Refining a nanobody against glutathione S-transferase kappa 1

The starting design is a nanobody of 121 residues that has no settled position on its target, glutathione S-transferase kappa 1 from Caenorhabditis elegans: the model cannot place it with confidence. All structures and binding effects described here are computed, not measured.

The target sequence is: MPKLPRIDFYFDVISPYSYIAFEVFQKLETQWKGVTIRYIPFFLGAVMKESGNRPPAMLPARSIMMMTDLKRTAKFWDIPLTPPPLFMEWIKKYRTTGAMKVLLVLQEQDKELMLRAAREMWVRLWSRSEKIFEDQDFVEVLKAVGVKNPEQIVEKSKDEKYIKILMENTNKGVDLMAYGAPWINVHTEDGSEHSFFGSDRFHLIADLLQQPQPLPDRLFGQKSKL

The starting nanobody is: EVQLVESGGGLVKPGGSLRLSCAASGFDDVLLLMAWFRQAPGKEREFVSAINWSGDTKYVDSVKGRFTISRDNAKNSLYLQMNSLRAEDTAVYYCAAGDGANILSKNFDYWGQGTLVTVSS

Folding the sequences together gives this model.
């Protein structure tokens, strides 16, 4: 029996391209049929260390090109994305392990709540230039998405269980040869696996899965774009 | 910012023991990978031992069976129990930490200032 196709989307909320891919996959939930999308928190900092890759923002030419590409890609997908002015200072000072563990607590309880919290974290960082690194930040995110006891969630996230889960997800990504985020692993119905990096391969994923080419909402269903 | 401070170095006779400690401060989450390095006079810094967040360990061959690395995740503290010390163990010992997921990772972001261990008759 053929298995249903599955996309394993590995992400870290520090990554603006993970934000773009997240919003595209949310659209694909309605544009595609018979494809399961799993949203897998992992730790980009460790992925970078294990692969020897550097953040693009640390190299001037890549930083300049990244800013141009982010604006272009966000505009195409109708995503409000404004890089925070203090981003370079923040990535030197802070880690995202706390944020990702909060998402894992939520994912365990309510997957849809986790997705709303992940979006709120990206909106805070990449649309409003607000922090997502410390316990107070997590409490504010959790309140914004309607969690009744946000301090209890933050405290629960400090249990060793969640760093173990985060690092298991991260090691799965590293085993797939991940060197950045987002990392996208596609399981086809014939049982083959295919990995993709970034937020510019959706057309290849669509072709692989024999699904409609992904489009922003304003273009979805239009016939004139052949 | 994470700061790493070593202690426990000193003068010891061959065959003796010392226990080194490393205290991390300025960090509010578990350090994923911690390690000891050492540097003898006139030599390059060399790896001694590492321990990750889950307790996996690695040792350089010359210290296996004599040194035991351990950590306390609640305190972000690192320890090195050094037994059966030899003159060639004389060095400045450094605590290191980083975000590597693999026990074999070589990239460490944080370093202590070191503690001197002298093994001499």
């Amino acid at each position: 029996m053929p298995k249903l196709p599955r996309i394993d989307f590995y992400f870290d909320v520090i990554s603006p391209y993970s934000y773009i891919a997240f919003e595209v996959f949310q659209k694909l939930e309605t544009q595609w049929k018979g494809v399961t999308i799993r949203y897998i928190p992992f730790f980009l900092g460790a992925v970078m260390k294990e692969s020897g890759n550097r953040p693009p923002a640390m190299l001037p030419a890549r930083s300049i090109m990244m800013m141009t590409d982010l604006k272009r890609t966000a505009k195409f997908w109708d995503i409000p994305l404004t890089p925070p002015p203090l981003f370079m200072e923040w990535i030197k000072k802070y880690r995202t392990t706390g944020a990702m563990k909060v998402l894992l607590v939520l994912q365990e309880q309510d997957k849809e709540l986790m997705l709303r919290a992940a979006r709120e974290m990206w909106v805070r960082l990449w649309s409003r230039s607000e922090k997502i690194f410390e316990d107070q930040d997590f409490v504010e995110v959790l309140k914004a998405v309607g969690v009744k006891n946000p301090e209890q969630i933050v405290e629960k996230s400090k249990d060793e269980k969640y760093i173990k889960i985060l690092m298991e997800n991260t090691n799965k990504g590293v085993d797939l040869m991940a060197y950045g985020a987002p990392w996208i692993n596609v399981h086809t119905e014939d049982g083959s696996e295919h990995s993709f990096f970034g937020s510019d391969r959706f057309h290849l994923i669509a072709d692989l899965l024999q699904q409609p080419q992904p489009l922003p909402d304003r273009l979805f269903g239009q016939k004139s774009k052949l | 910012e994470v700061q790493l401070v070593e202690s426990g170095g000193g003068l010891v006779k061959p065959g003796g023991s010392l226990r080194l400690s490393c205290a991390a401060s300025g960090f509010d989450d578990v350090l994923l990978l911690m390690a000891w390095f050492r540097q003898a006079p006139g030599k390059e810094r060399e790896f001694v031992s590492a321990i990750n967040w889950s307790g996996d360990t690695k040792y350089v061959d010359s210290v296996k069976g004599r040194f035991t690395i351990s950590r306390d995740n609640a305190k972000n503290s690192l320890y090195l129990q050094m037994n059966s010390l030899r003159a060639e163990d004389t060095a400045v010992y450094y605590c290191a930490a980083g975000d590597g997921a693999n026990i074999l990772s070589k990239n460490f972001d944080y370093w202590g200032q070191g503690t001197l261990v002298t093994v001499s008759s």

Residues are numbered sequentially along each chain, not by an antibody scheme. Each step makes one or more replacements in the binding loops (CDR1, CDR2 and CDR3) of the best design so far, and only an improvement is carried forward.

The first step combines D99Q, N102R, S105H and N107Q in CDR3, and together they are expected to hurt. The loop gives up a negative charge and gains a positive one, but neither version has a reliable pose, so contacts cannot explain the result or single out a cause. The starting design stays.

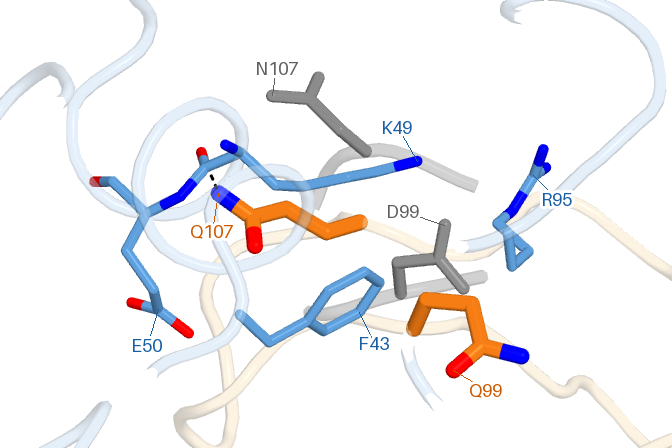
D99Q and N107Q, with old side chains in gray, new ones in orange and target residues Phe43, Lys49, Glu50 and Arg95 in blue. In every panel, a dashed line is a polar contact in that particular model; only those that persist from model to model count as bonds in the text.

With D28N, in CDR1, the nanobody is far more likely to bind, by the model. It now takes a definite pose, in which Asn28 rests against the target's Tyr94 and Arg95 and hydrogen bonds to the backbone of Arg95 and Phe133, all in target loops. Aspartate and asparagine have nearly the same shape, but asparagine is neutral and its side chain can donate hydrogen bonds. A likely reading is that backbone carbonyls here welcome an amide and repel a carboxylate. This becomes the best design so far.

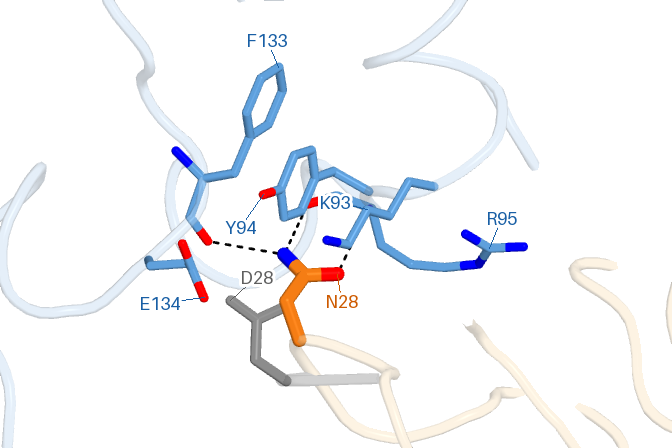
D28N near target Tyr94, Arg95 and Phe133, with the old binder laid onto the new pose.

D99Y, in CDR3, is expected to hurt badly. The binder's Asp99 lies against the target's Phe43 and forms a salt bridge with Arg95, whereas the tyrosine variant can no longer be placed reliably. Tyrosine cannot supply the negative charge, and its ring may also be too large for the space. Asp99 is kept.

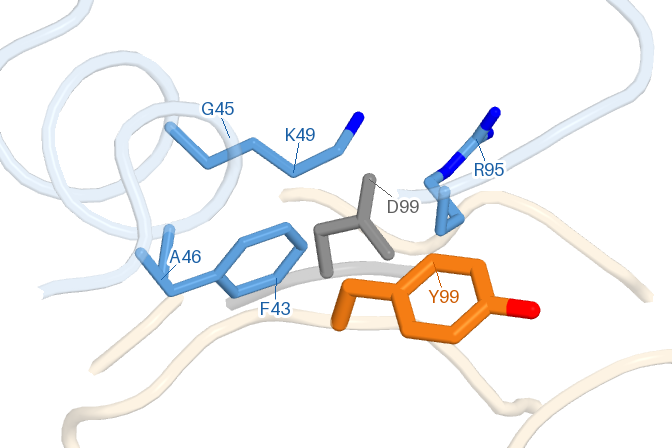
D99Y beside target Phe43, Lys49 and Arg95.

Back in CDR1, N28T makes binding far less likely, by the model. Threonine still touches the target's Tyr94, but it loses the packing against Arg95 and the hydrogen bonds to the target backbone. Its hydroxyl sits closer to the main chain than asparagine's amide and probably cannot reach the same partners. A new contact between the binder's Asp29 and the target's Thr97 does not compensate, and Asn28 stays.

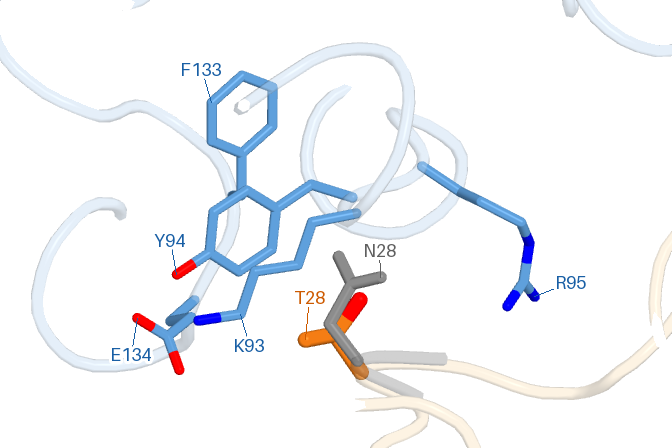
N28T with target Tyr94, Arg95 and Phe133.

The CDR3 replacement N102S is expected to make little difference. Residue 102 hydrogen bonds to the target's Glu50 through its own backbone, which serine does as readily as asparagine. The binder's Asp29 again picks up the target's Thr97, with no evident benefit, and the best design so far is unchanged.

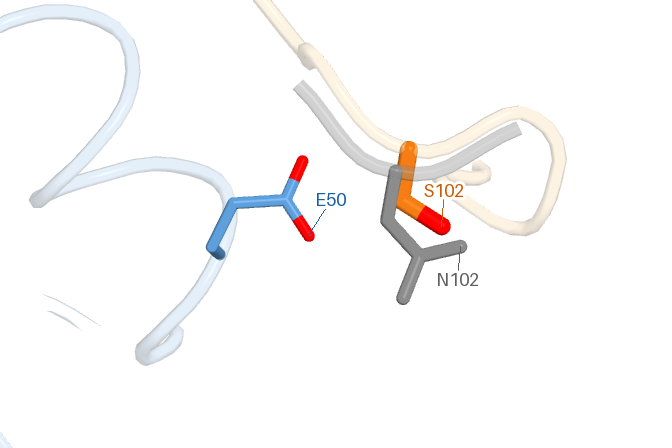
N102S next to target Glu50.

At the same position, N102V is expected to hurt. Valine only grazes the target's Lys49 and Glu50, and the backbone hydrogen bond to Glu50 disappears, although the backbone of the binder's Asn107 gains one to Lys49. A side chain can matter even when the contact belongs to the main chain: valine branches close to the backbone and may favor a different loop shape from serine or asparagine. It is not kept.

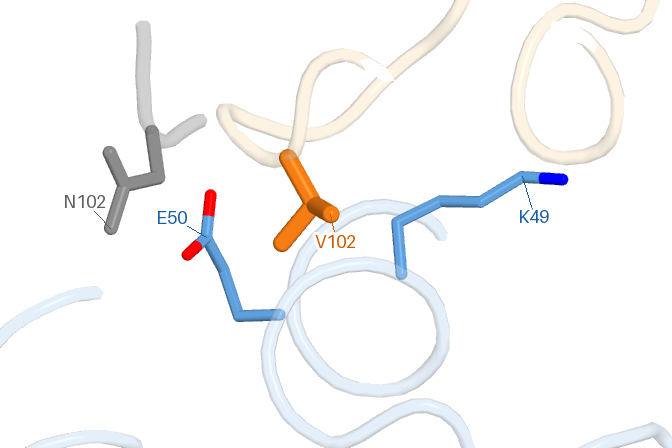
N102V near target Lys49 and Glu50, with the old binder laid onto the new pose.

G100M, also in CDR3, leaves the design far less likely to bind, by the model. Glycine makes only glancing contact with the target's Lys49 and Glu50, while methionine packs against Lys49. New hydrogen bonds also join the binder's Asn73 to the target's Glu160, and the backbone of its Asn107 to Lys49. These gains do not explain the setback. The loop may need glycine's small size or its freedom to adopt unusual backbone angles, and Gly100 remains.

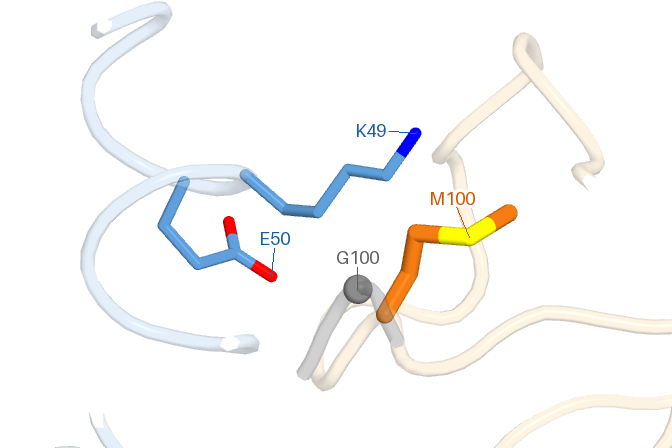
G100M beside target Lys49 and Glu50.

One residue along, A101F is expected to help slightly. Alanine touches the target's Glu50 and hydrogen bonds to it through the backbone. Phenylalanine preserves this and also reaches Ala46, Met167, Asn171 and Val174, all on target helices. The ring appears to fill a partly nonpolar space that a methyl group leaves open, and Phe101 joins the best design so far.

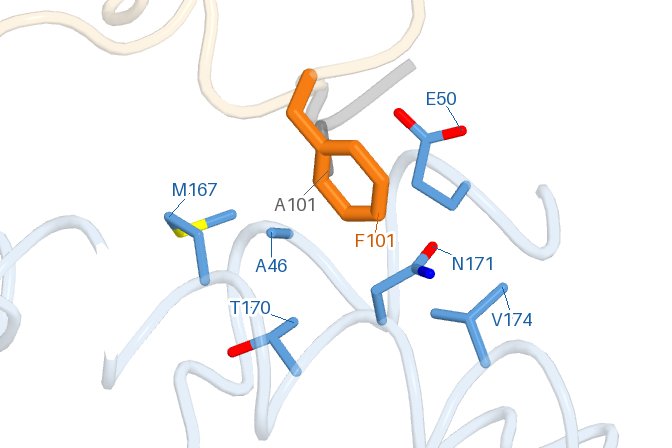
A101F among target Ala46, Glu50, Met167, Asn171 and Val174.

With K106R, in CDR3, binding is about as likely as before, by the model. Neither lysine nor arginine makes lasting contact with the target, and both carry a positive charge, so the interface has little to respond to. The replacement is not adopted at this step.

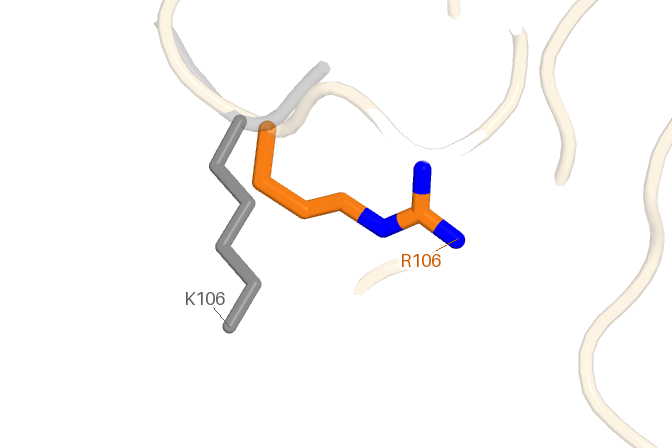
K106R, with no target residue close enough to be drawn.

The next step joins W53A and S54V in CDR2 with N102S and K106R in CDR3, and the set is expected to help. The binder's Trp53 lies across the target's Ile163, Lys164 and Met167, whereas alanine merely brushes Ile163 and Met167. In exchange, Val54 packs against Lys164 and Met167, where serine had no steady contact. Ser102 keeps the backbone bond to the target's Glu50, Arg106 makes no lasting contact, and the binder's Phe101 now also meets the target's Thr170.

Both CDR3 replacements were neutral alone in earlier designs, which hints that the gain comes from CDR2, perhaps because a compact nonpolar group at 54 fits this helical surface better than a bulky one at 53. Neither CDR2 replacement is tested alone, however, so the credit belongs to the set. All four are carried forward.

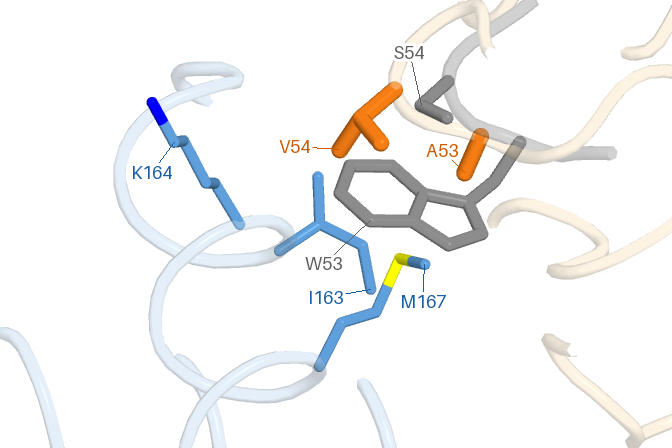
W53A and S54V against target Ile163, Lys164 and Met167.

In CDR1, N28S is expected to hurt. Serine retains a hydrogen bond to the backbone of the target's Arg95, but loses the bond to Phe133 and the packing against Tyr94 and Arg95. The binder's Tyr110 also lets go of Arg95. A short hydroxyl side chain seems able to do only part of the amide's job of bridging the target loops, so Asn28 is retained.

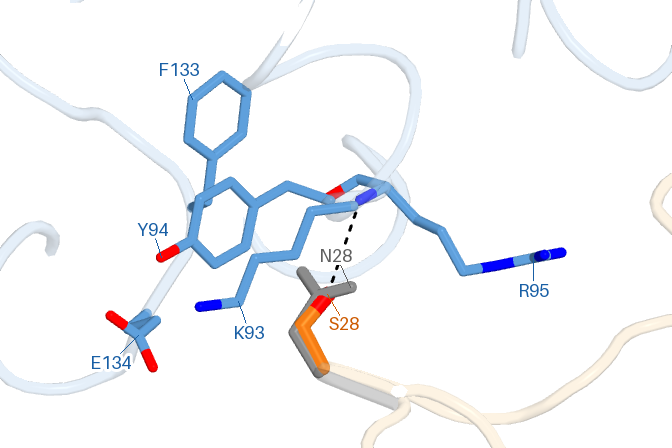
N28S with target Tyr94, Arg95 and Phe133.

By the model, G100E makes the nanobody far less likely to bind. The light contact of glycine with the target's Lys49 and Glu50 gives way to a complex with no dependable pose. Repulsion from Glu50 could contribute, but uncharged methionine also fared badly, so a need for glycine's compactness or flexibility in CDR3 better fits both results. The replacement is dropped.

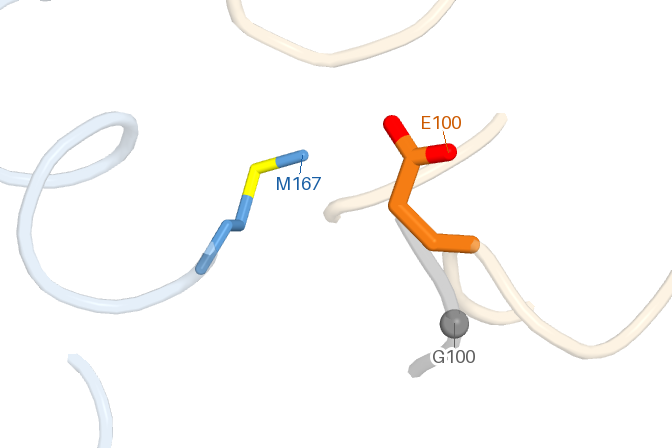
G100E and target Met167, with the old binder laid onto the new pose.

F101Q is expected to neither help nor hurt. Glutamine keeps the backbone bond to the target's Glu50 and still packs against Ala46, Met167 and Thr170. It trades the ring's other contacts for hydrogen bonds to Asn171 and the backbone of Met167, while the binder's Glu1 gains a salt bridge with the target's Lys93. This site offers both polar and nonpolar partners, so hydrogen bonding may offset the lost packing. With no clear gain, Phe101 stays.

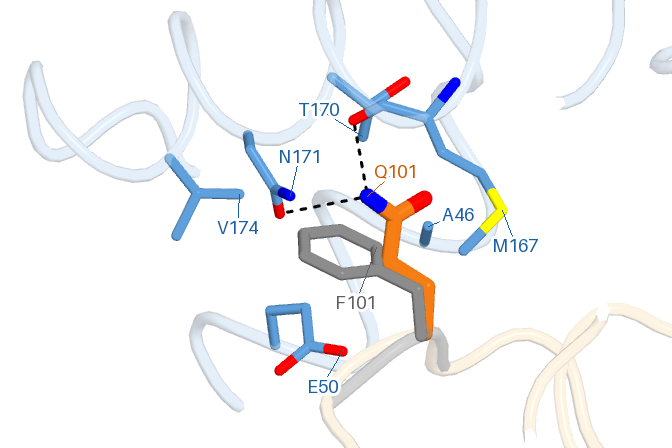
F101Q among target Ala46, Glu50, Met167, Thr170 and Asn171.

The CDR2 replacement N52I makes binding less likely, by the model. Isoleucine touches the target's Met167 just as asparagine does, but other contacts shift. The binder's Val54 leaves Met167 and picks up Glu160, and its Val30 loses the target's Ile163. The branched side chain may disturb the fit of its neighbors, even though a nonpolar residue looks like a natural partner for methionine. Asn52 is kept.

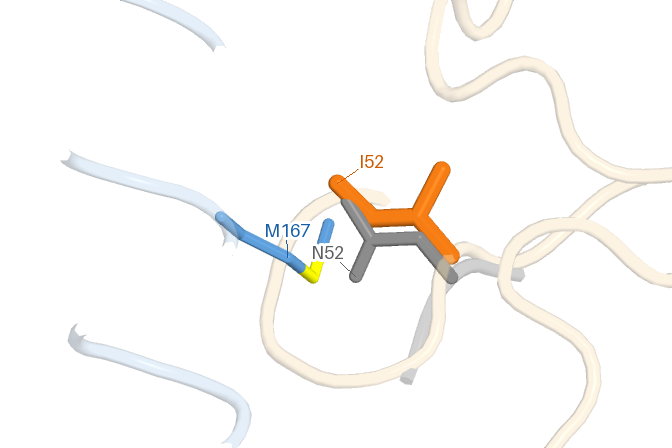
N52I next to target Met167.

D99Q, now made alone, is expected to hurt a great deal. Glutamine still lies against the target's Arg95, but the salt bridge and the contact with Phe43 are gone. The binder's Phe101 also loses its hold on the target's Glu50, and its Leu32 leaves Met167, while CDR1 gains contacts with the target's Arg95, Thr97 and Gly98. Glutamine and tyrosine are both neutral and larger than aspartate, so their shared outcome suggests that position 99 needs a short, negatively charged side chain. Asp99 remains.

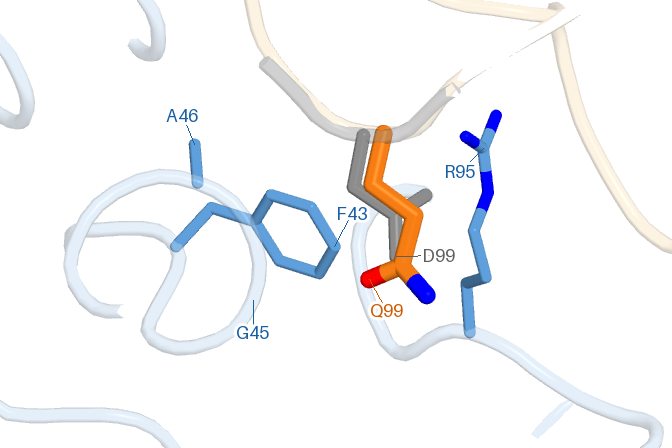
D99Q beside target Phe43, Gly45, Ala46 and Arg95.

L32I, in CDR1, leaves the expected binding about the same. Leucine packs against the target's Phe43, Ile163 and Met167, and isoleucine keeps Phe43 and Ile163. The binder's Phe101 loses Met167 as well, at no apparent cost. This nonpolar patch seems to tolerate either shape of side chain, and the best design so far keeps Leu32.

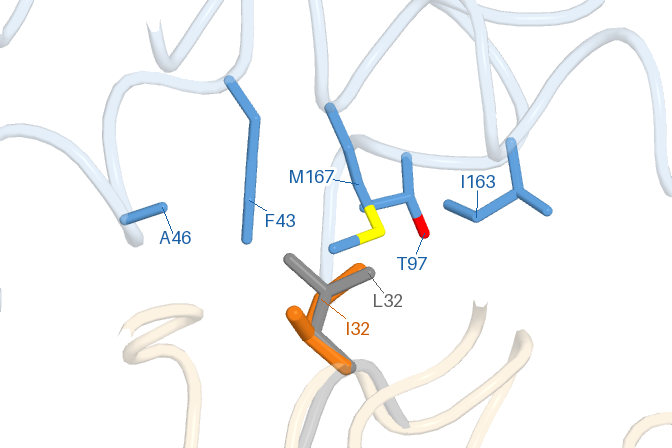
L32I near target Phe43, Ile163 and Met167.

Toward the end of CDR3, D109Y is expected to hurt. Aspartate forms a salt bridge with the target's Lys49, whereas tyrosine rests against that lysine and hydrogen bonds to Arg95. The binder also gains a salt bridge from Glu1 to the target's Lys93 and a hydrogen bond from Ser102 to Glu50. The charge pair with Lys49 is probably worth more than these additions, and Asp109 stays.

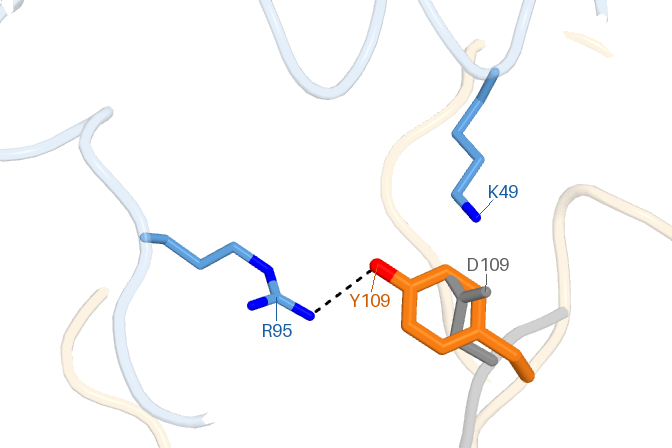
D109Y with target Lys49 and Arg95.

N28T comes up again, now alongside the altered CDR2 and CDR3, and the design is less likely to bind, by the model, though the drop is smaller than before. Threonine once more keeps only the contact with the target's Tyr94 and loses the bonds to the backbone of Arg95 and Phe133. Elsewhere, the binder's Leu32 leaves the target's Met167 and takes over from Asp29 against Thr97, and its Phe101 trades packing on the target's Glu50 for Leu166. Seeing the same local loss in both settings strengthens the case for Asn28, which is kept.

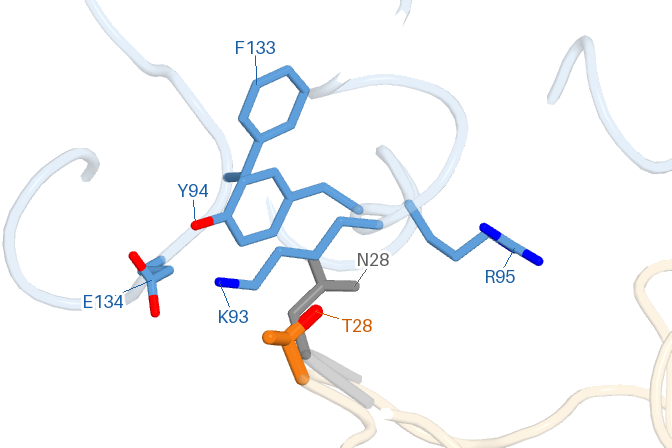
N28T near target Tyr94, Arg95 and Phe133.

I103V, in CDR3, is expected to help slightly. Neither isoleucine nor the smaller valine has a steady contact with the target, so the contacts do not explain the gain. The replacement is carried forward.

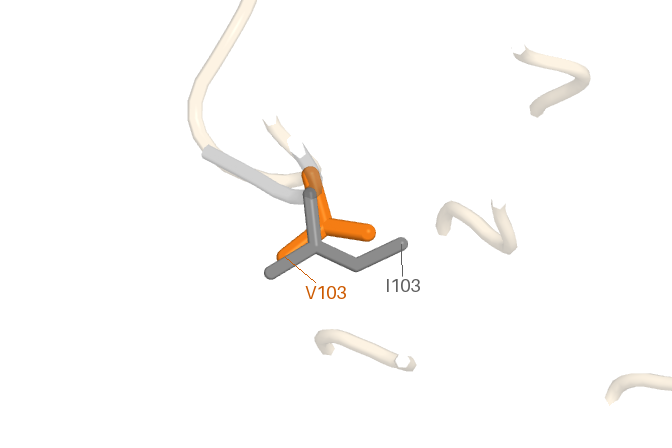
I103V, with no target residue near enough to be drawn.

The best design overall carries D28N, W53A, S54V, A101F, N102S, I103V and K106R. By the model, it is far more likely to bind than the starting design, and its interface is predicted with confidence.

Its sequence is: EVQLVESGGGLVKPGGSLRLSCAASGFNDVLLLMAWFRQAPGKEREFVSAINAVGDTKYVDSVKGRFTISRDNAKNSLYLQMNSLRAEDTAVYYCAAGDGFSVLSRNFDYWGQGTLVTVSS

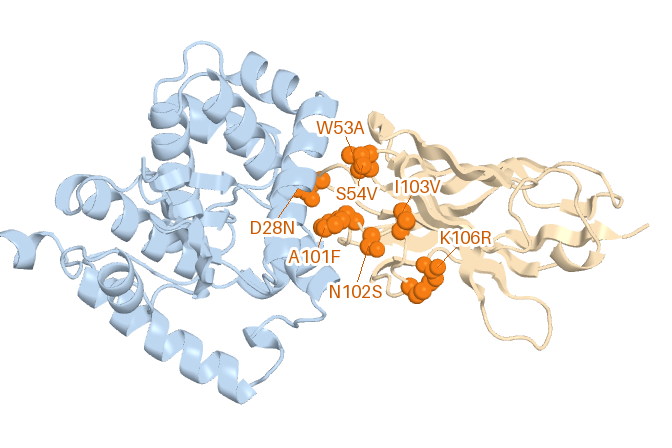
The whole final complex, with the target in pale blue, the binder in pale orange and side chains that differ from the start as orange spheres.

The predictions favor a binder that makes precise polar contacts around the target's Arg95. Asparagine at binder position 28 bonds to the backbone of Arg95 and Phe133, and is preferred over aspartate, threonine and serine. Aspartates at 99 and 109 pair with the target's Arg95 and Lys49, respectively. In the final model, the binder's Tyr110 also holds Arg95 and the backbone of Lys92, and its Asp29 engages the target's Thr97, Gly98 and Lys101, although no step tests either position.

On the target's helices, the predictions favor well-fitted packing around Ile163 and Met167, supplied by the binder's Val30, Asn52 and a leucine or isoleucine at 32, which also covers the target's Phe43. Ala53 with Val54 is favored as part of a combined change. Position 101 has room for a larger side chain, with phenylalanine slightly ahead of alanine and glutamine doing about as well as phenylalanine. Beside it, glycine is preferred at 100, and serine or asparagine at 102 preserves the backbone bond to the target's Glu50.

The replacements to avoid, by the model, are those that remove the amide at 28 or the negative charge at 99 or 109, put a long side chain at 100, or bring a branched nonpolar residue to 52 or 102. Several of these create new contacts and are still expected to hurt, so a replacement is best judged by what it disturbs as well as by what it adds.